Side-chain swaps in a nanobody against a nuclear transport factor 2 family protein

The starting design is a 121-residue nanobody (VHH) that has no well-defined position on its target, a nuclear transport factor 2 family protein. All structures and effects on binding described here are computed, not measured.

Target sequence: MTAQATDRDAILRVAQDYVEGMLFADESRLRSAFHPQCRIIGHFRGELEWLSLDDFVGALLDAGPALAEGGTPVWDVQALDITGDAASLKVVDDYAEMRFTDYLSLLKIGGRWSIINKLYYLHD

Starting nanobody: QVQLVESGGALVQPGGSLRLSCAASGFTVYDYAMRWYRQAPGKEREWVAGISARRGSTKYEDSVKGRFTISRDDARNTVYLQMNSLKPEDTAVYYCAKIDAEGAYSIKYYWGQGTQVTVSS

This is the structural model for those sequences.
Amino acid sequence: MTAQATDRDAILRVAQDYVEGMLFADESRLRSAFHPQCRIIGHFRGELEWLSLDDFVGALLDAGPALAEGGTPVWDVQALDITGDAASLKVVDDYAEMRFTDYLSLLKIGGRWSIINKLYYLHD
Amino acid sequence: QVQLVESGGALVQPGGSLRLSCAASGFTVYDYAMRWYRQAPGKEREWVAGISARRGSTKYEDSVKGRFTISRDDARNTVYLQMNSLKPEDTAVYYCAKIDAEGAYSIKYYWGQGTQVTVSS
């Protein structure tokens, strides 16, 4: 039995809920993955974006699903570091024909892992 | 005003080929991601193929990979879908879409009217 192996599985499920929630415009999965006070931060074509969770979710719902039901999400975990109740996760994912690298900060609060910050880089 | 007009849909036998065209107006296809979707009777619209803005990188849904080719003619402001080795499962209305990204997560879709492809044995 390892607490870190259990935490690793939980963090990866949170990441799956984030990615699939985003791709399928699934509000409940998105809100289950993110802490309500999180921020989504990065540059889009030279412009700084600094979104609240509500702004991020709202924009995704307005856009609608980026994949049809049955489509295959394209994403891959690059690195995961867990120290106690804190973690750093690096993911590369495809959204709407764009490729992103995400740096996700996670925190375990009340036994539950949540994304507390998403820093992204949009690839050319 | 953005318009997308699909054409080239037809009735064809299994193993046949078709080329679909998506004539665009109100924007330059070179500057935007463009995609083909399809919708079979009683099913949800599904993504088929995409071509990225500018660089023109292409991606395909697994079931069409190797059989379908998306391409872009900048001079004619037109996107194509070459469909080879057609199967009855490819029967659907095919839609062209313009993808307009106003922010990383603020994506807008503009759709054409669709063109019917029927593959019957």

Residues are numbered sequentially along each chain, not by an antibody scheme. Every swap is in the nanobody, whose binding loops are CDR1, CDR2 and CDR3.

The first variant has serine in place of Ala53 in CDR2, with leucine in place of Ala101 and phenylalanine in place of Ile107 in CDR3. Computed binding goes up sharply, and the nanobody takes a definite position. Ser53 hydrogen-bonds to target Glu97, Leu101 lies against target Phe44 and Met98, and Phe107 covers Ala59 and Ala63 on a target helix. The larger side chains probably bury more nonpolar surface, and two small alanines leave room for a flat ring, although no swap can be credited alone. This variant becomes the current lead, with all three swaps carried forward.

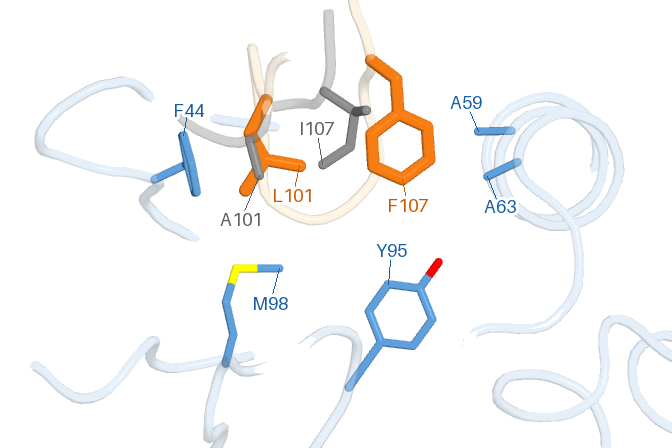
Leucine in place of Ala101 and phenylalanine in place of Ile107 near target Phe44, Ala59, Ala63 and Met98, with the old binder laid onto the new pose (old side chains gray, new ones orange, target residues blue). Each close-up shows one of several predicted models, with close polar atoms joined by dashes; the text goes by what most predictions agree on, which may be fewer bonds.

With phenylalanine in place of Thr58 in CDR2 and tyrosine in place of both Ser106 and Phe107 in CDR3, computed binding goes down steeply. In the current lead, Thr58 only grazes target Ala68, whereas Ser106 hydrogen-bonds to Glu49, on a target strand, through both backbone and side chain. The variant cannot be placed reliably. Tyrosine holds its hydroxyl much farther out than serine does, so it may be unable to make the same bond.

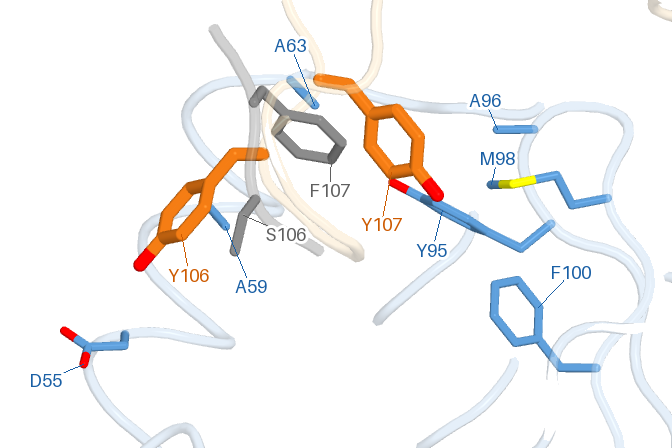
Tyrosine in place of Ser106 and Phe107, with target residues including Ala59, Ala63, Tyr95 and Met98.

The next variant puts isoleucine in place of Leu101, tyrosine in place of Phe107 and lysine in place of Tyr109, all in CDR3. Computed binding falls far below that of the current lead, and no clear complex forms in the model. Tyr109 had hydrogen-bonded to the backbone of target Ala63. A flexible, charged lysine may be a poor substitute for that rigidly held hydroxyl, but both nonpolar contacts from the first variant are altered too.

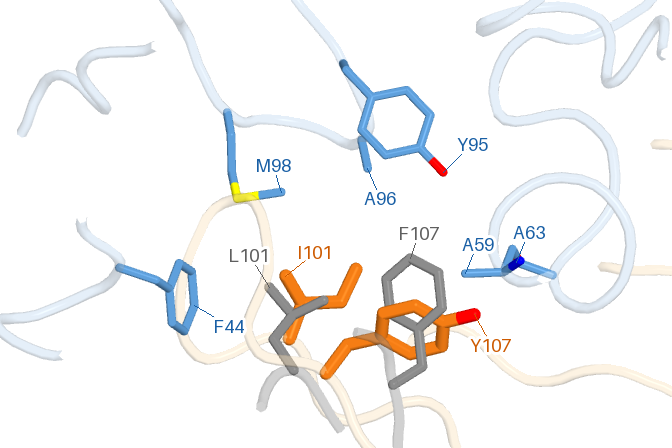
Isoleucine in place of Leu101 and tyrosine in place of Phe107, laid onto the earlier pose near target Phe44, Ala59, Ala63 and Met98.

Asparagine in place of Ser53 in CDR2, together with tyrosine in place of Gly103 in CDR3, sends computed binding far down. Before the swaps, Ser53 bonds to target Glu97 and Gly103 lightly brushes target Phe44 and Glu49; afterward, the nanobody's position is uncertain. Glycine permits backbone angles that other residues resist, so tyrosine may distort or crowd the loop.

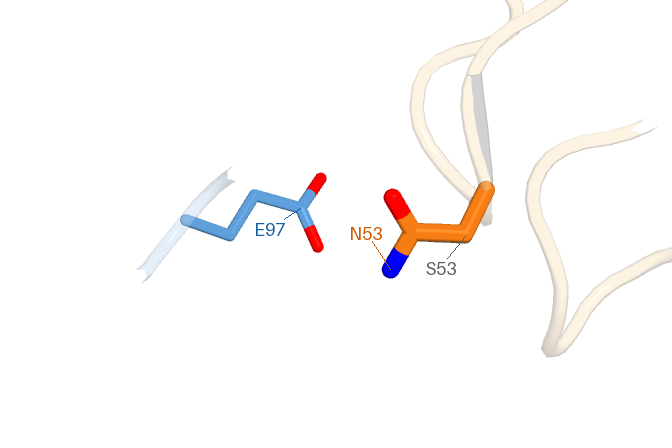
Asparagine in place of Ser53, laid onto the earlier pose beside target Glu97.

Another CDR3 variant carries histidine in place of Ser106 and methionine in place of both Phe107 and Tyr109. Computed binding drops heavily, leaving no dependable pose. The swaps remove the hydroxyls at the contacts with target Glu49 and the Ala63 backbone, along with the ring over the helix. Methionine is nonpolar, but it may be too flexible to stand in for these aromatic side chains.

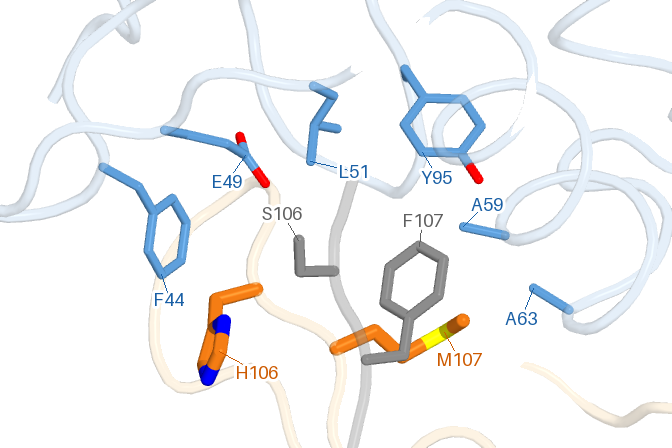
Histidine in place of Ser106 and methionine in place of Phe107, laid onto the earlier pose near target Glu49, Leu51, Ala59 and Ala63.

When tyrosine stands in place of both Thr58 in CDR2 and Glu102 in CDR3, computed binding goes down by a wide margin, and the pose becomes unresolved. Thr58 only skims target Ala68, and Glu102 only skims target Phe44. These faint contacts do not explain so large a loss.

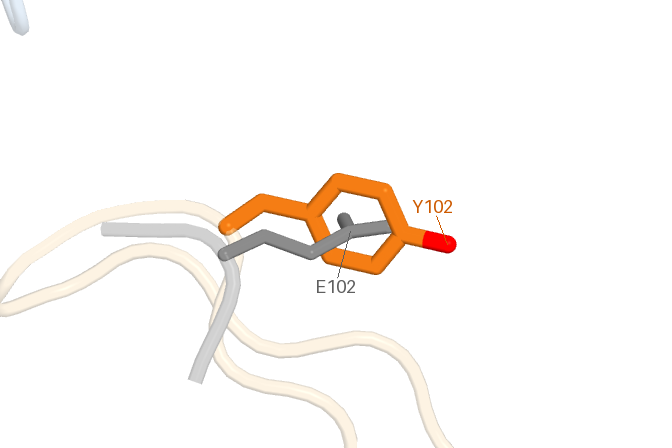
Tyrosine in place of Glu102, with no target residue near enough to be drawn.

Tryptophan in place of Arg35 in CDR1 and lysine in place of Ser53 in CDR2 bring computed binding down sharply. Arg35 had hydrogen-bonded to the backbone of target Ala63, whereas tryptophan merely rests against that residue. Lys53 hardly reaches target Glu97 despite their opposite charges, and the serine's hydrogen bond is gone. Elsewhere, framework Lys65 loses its salt bridge to target Glu69. The loss of these polar links is a plausible cause.

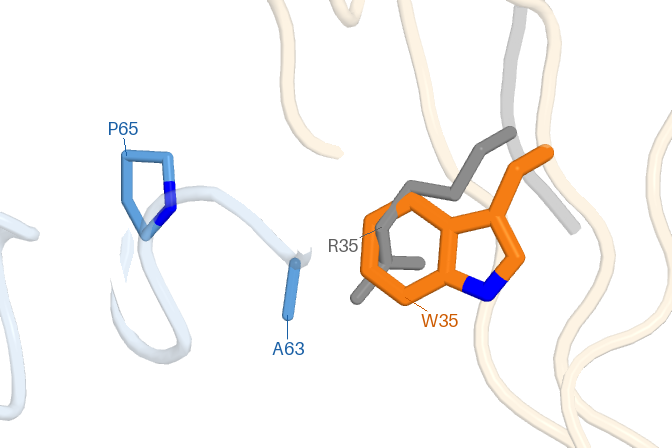
Tryptophan in place of Arg35, beside target Ala63 and Pro65.

A variant with phenylalanine in place of both Leu101 and Gly103 and histidine in place of Tyr109 shows a large fall in computed binding. It has no settled position on the target. Two new rings in CDR3 may overfill the space around target Phe44, and histidine may be too short to reach the backbone that Tyr109 bonds to.

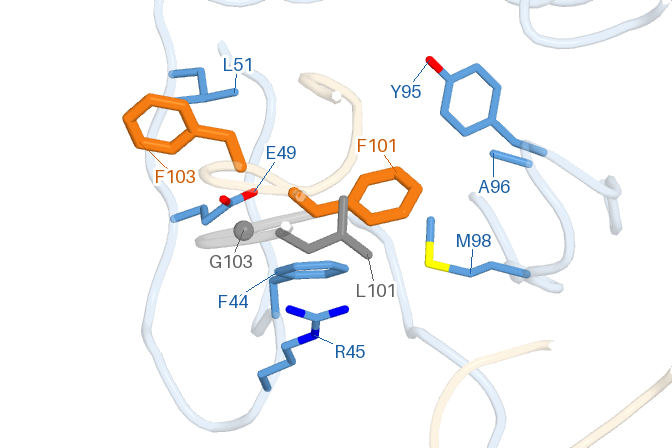
Phenylalanine in place of Leu101 and Gly103, with target residues including Phe44, Arg45, Glu49 and Met98.

In the same loop, alanine in place of Leu101, arginine in place of Gly103 and glycine in place of Ala104 drive computed binding far down. In the current lead, Ala104 makes a backbone hydrogen bond to target Glu49 and nestles against target Phe100 and Tyr120. The variant's pose is unreliable. Trimming positions 101 and 104 probably gives up nonpolar contact, while arginine adds bulk and charge between them.

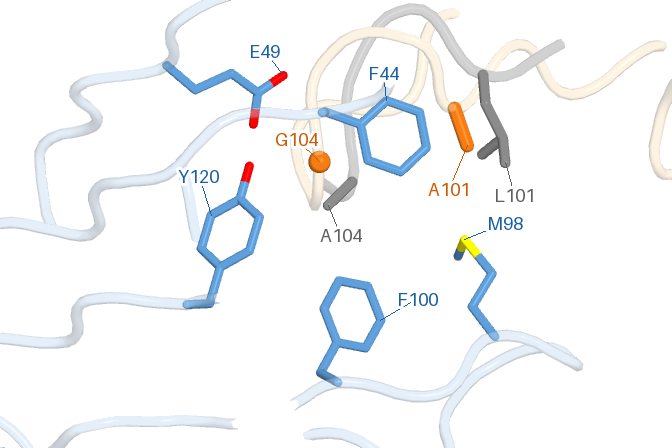
Alanine in place of Leu101 and glycine in place of Ala104, with target Phe44, Glu49, Met98, Phe100 and Tyr120.

The next variant has isoleucine in place of Leu101 and leucine in place of Phe107. Computed binding goes down steeply, and the complex is no longer well defined. Both positions stay nonpolar, which suggests that shape matters against target Phe44 and Met98, against the helix, or at both sites. Isoleucine branches closer to the backbone than leucine, and leucine lacks the flat face of phenylalanine.

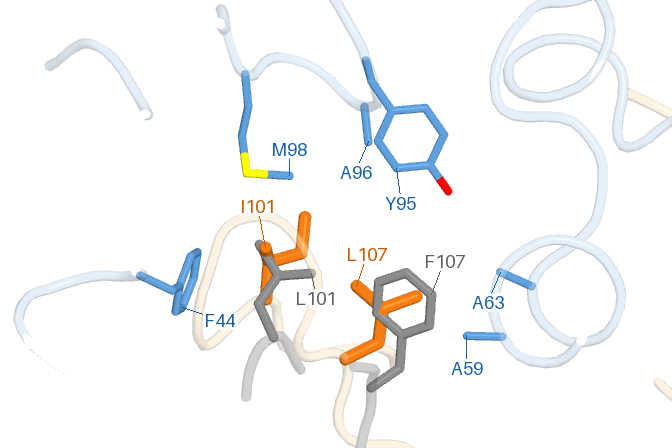
Isoleucine in place of Leu101 and leucine in place of Phe107, laid onto the earlier pose near target Phe44, Ala59, Ala63 and Met98.

With glycine in place of Arg54 and methionine in place of Lys59, both in CDR2, computed binding goes up by a large margin. Position 54 has no lasting target contact before or after. Met59 lies along the same target loop as the lysine did, from Pro65 through Ala66 and Leu67 to Ala68, and an uncharged chain may suit this nonpolar stretch better. In CDR3, Ile99 gains contact with target Ala63 and Tyr105 with target Met22, suggesting a small adjustment of the whole interface. The two swaps' contributions cannot be separated, and both are carried forward in what is now the current lead.

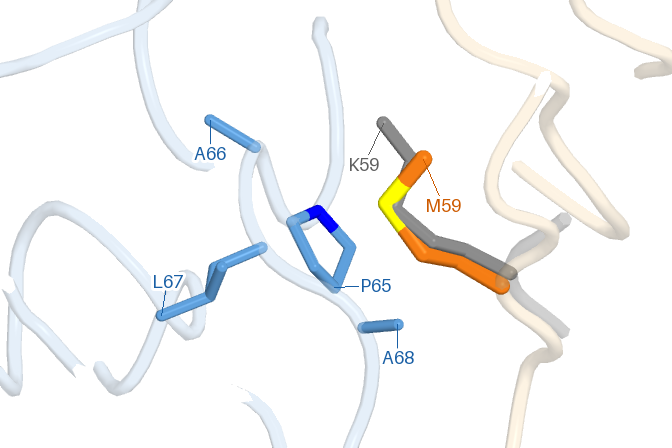
Methionine in place of Lys59, alongside target Pro65, Ala66, Leu67 and Ala68.

Lysine in place of Met59 in CDR2, paired with proline in place of Leu101 in CDR3, takes computed binding far below the new lead. The restored lysine makes no stable contact, and Pro101 keeps target Phe44 but loses Met98. The newly gained contacts of Ile99 and Tyr105 also disappear. Because lysine did lie along the target loop in the previous lead, the backbone constraint of proline may account for part of the disruption.

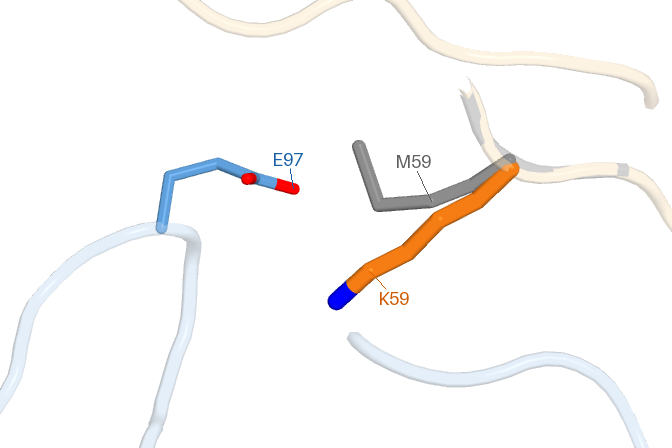
Lysine in place of Met59, with the old binder laid onto the new pose and target Glu97 drawn.

Asparagine in place of both Ser106 and Tyr109 in CDR3 lowers computed binding greatly. In the current lead, Ser106 bonds to target Glu49 and Tyr109 to the backbone of target Asp62 and Ala63; the variant finds no convincing position. Asparagine can form hydrogen bonds too, so reach and geometry probably matter at one or both sites.

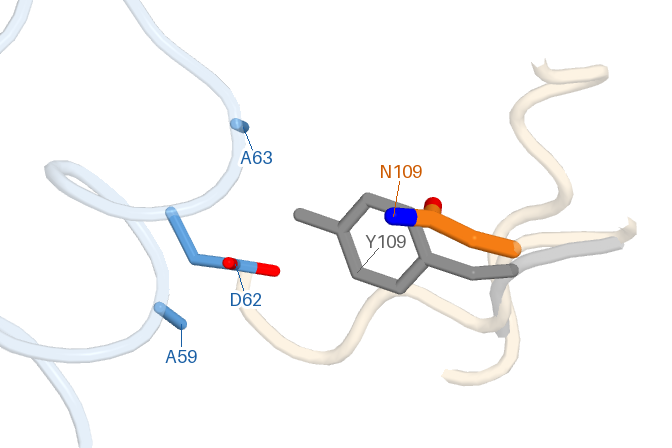
Asparagine in place of Tyr109, with target Ala59, Asp62 and Ala63.

Another CDR3 variant combines isoleucine in place of Leu101, tyrosine in place of Ser106 and tryptophan in place of Tyr109. Computed binding goes far down. Ile101 still meets target Phe44 and Met98. Tyr106 leans on target Glu49 and Leu51, and Trp109 on target Asp62 and Ala63, but neither keeps the earlier hydrogen bonds. Tyr105 also loses its backbone bond to Glu49 and its contact with Met22, and Ile99 leaves Ala63. Added aromatic surface apparently does not make up for these losses.

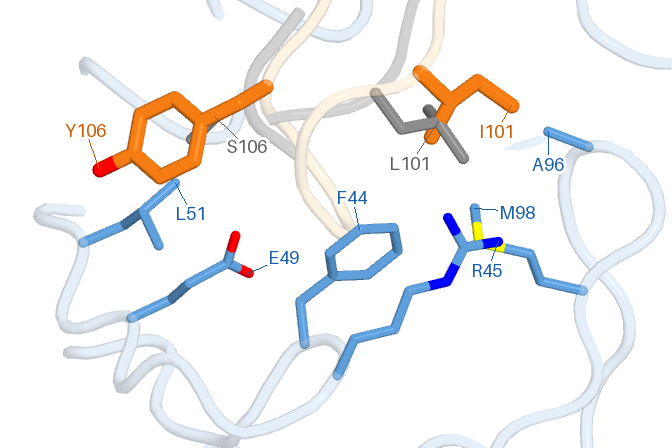
Isoleucine in place of Leu101 and tyrosine in place of Ser106, with target residues including Phe44, Glu49, Leu51 and Met98.

With tyrosine in place of Ile99 and tryptophan in place of Phe107, both in CDR3, computed binding drops sharply. Trp107 reaches target Leu60 as well as Ala59 and Ala63, but Tyr99 scarcely meets Ala63. Ser106 loses its side-chain bond to target Glu49, Tyr109 its bond to the Ala63 backbone, and Tyr105 its contact with Met22. The bulkier pair may wedge the loop away from its other partners.

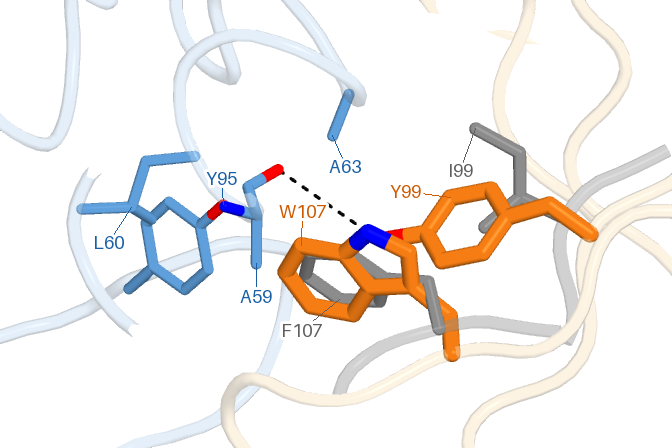
Tyrosine in place of Ile99 and tryptophan in place of Phe107, with target Ala59, Leu60, Ala63 and Tyr95.

The best design overall differs from the start by Ser53, Gly54, Met59, Leu101 and Phe107. Its computed binding is far above that of the starting nanobody, and its interface is predicted with confidence.

Final nanobody: QVQLVESGGALVQPGGSLRLSCAASGFTVYDYAMRWYRQAPGKEREWVAGISSGRGSTMYEDSVKGRFTISRDDARNTVYLQMNSLKPEDTAVYYCAKIDLEGAYSFKYYWGQGTQVTVSS

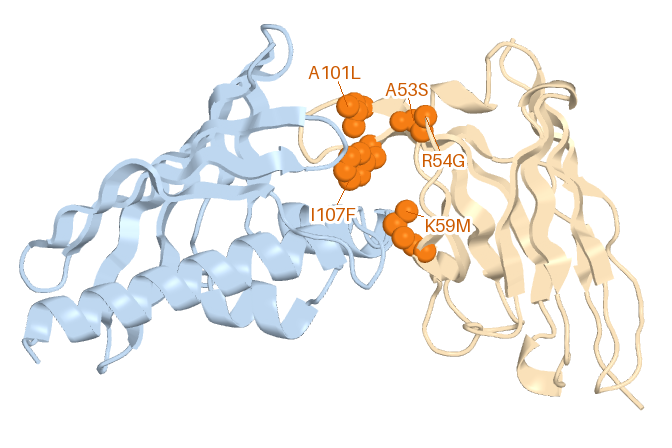
The whole final complex, with the target pale blue, the nanobody pale orange and the side chains that differ from the start as orange spheres.

Against this target, the predictions favor an interface carried mainly by CDR3. Tyr105, which no variant changes, sits among target Met22, Ile40, Phe56, Tyr95, Phe100, Lys118 and Tyr120, and hydrogen-bonds to Lys118. Small residues flank it, Ala104 and Ser106, and all three make backbone bonds to target Glu49, reinforced by the serine hydroxyl. Around this core, the favored side chains are nonpolar and closely fitted: leucine at 101 for target Phe44 and Met98, isoleucine at 99 and phenylalanine at 107 for the helix alanines, and methionine at 59, with framework Trp47, for the loop after the helix. Nanobody Arg35, Tyr37 and Tyr109 supply hydrogen bonds to the target backbone around the helix end, and Lys65 pairs with target Glu69.

The predictions disfavor trading those hydrogen bonds for bulk, putting large side chains at 103 or 106, and assuming that a similar residue will serve at 101 or 107. Since every variant changes several positions, these preferences are firmer for the combinations than for any single swap.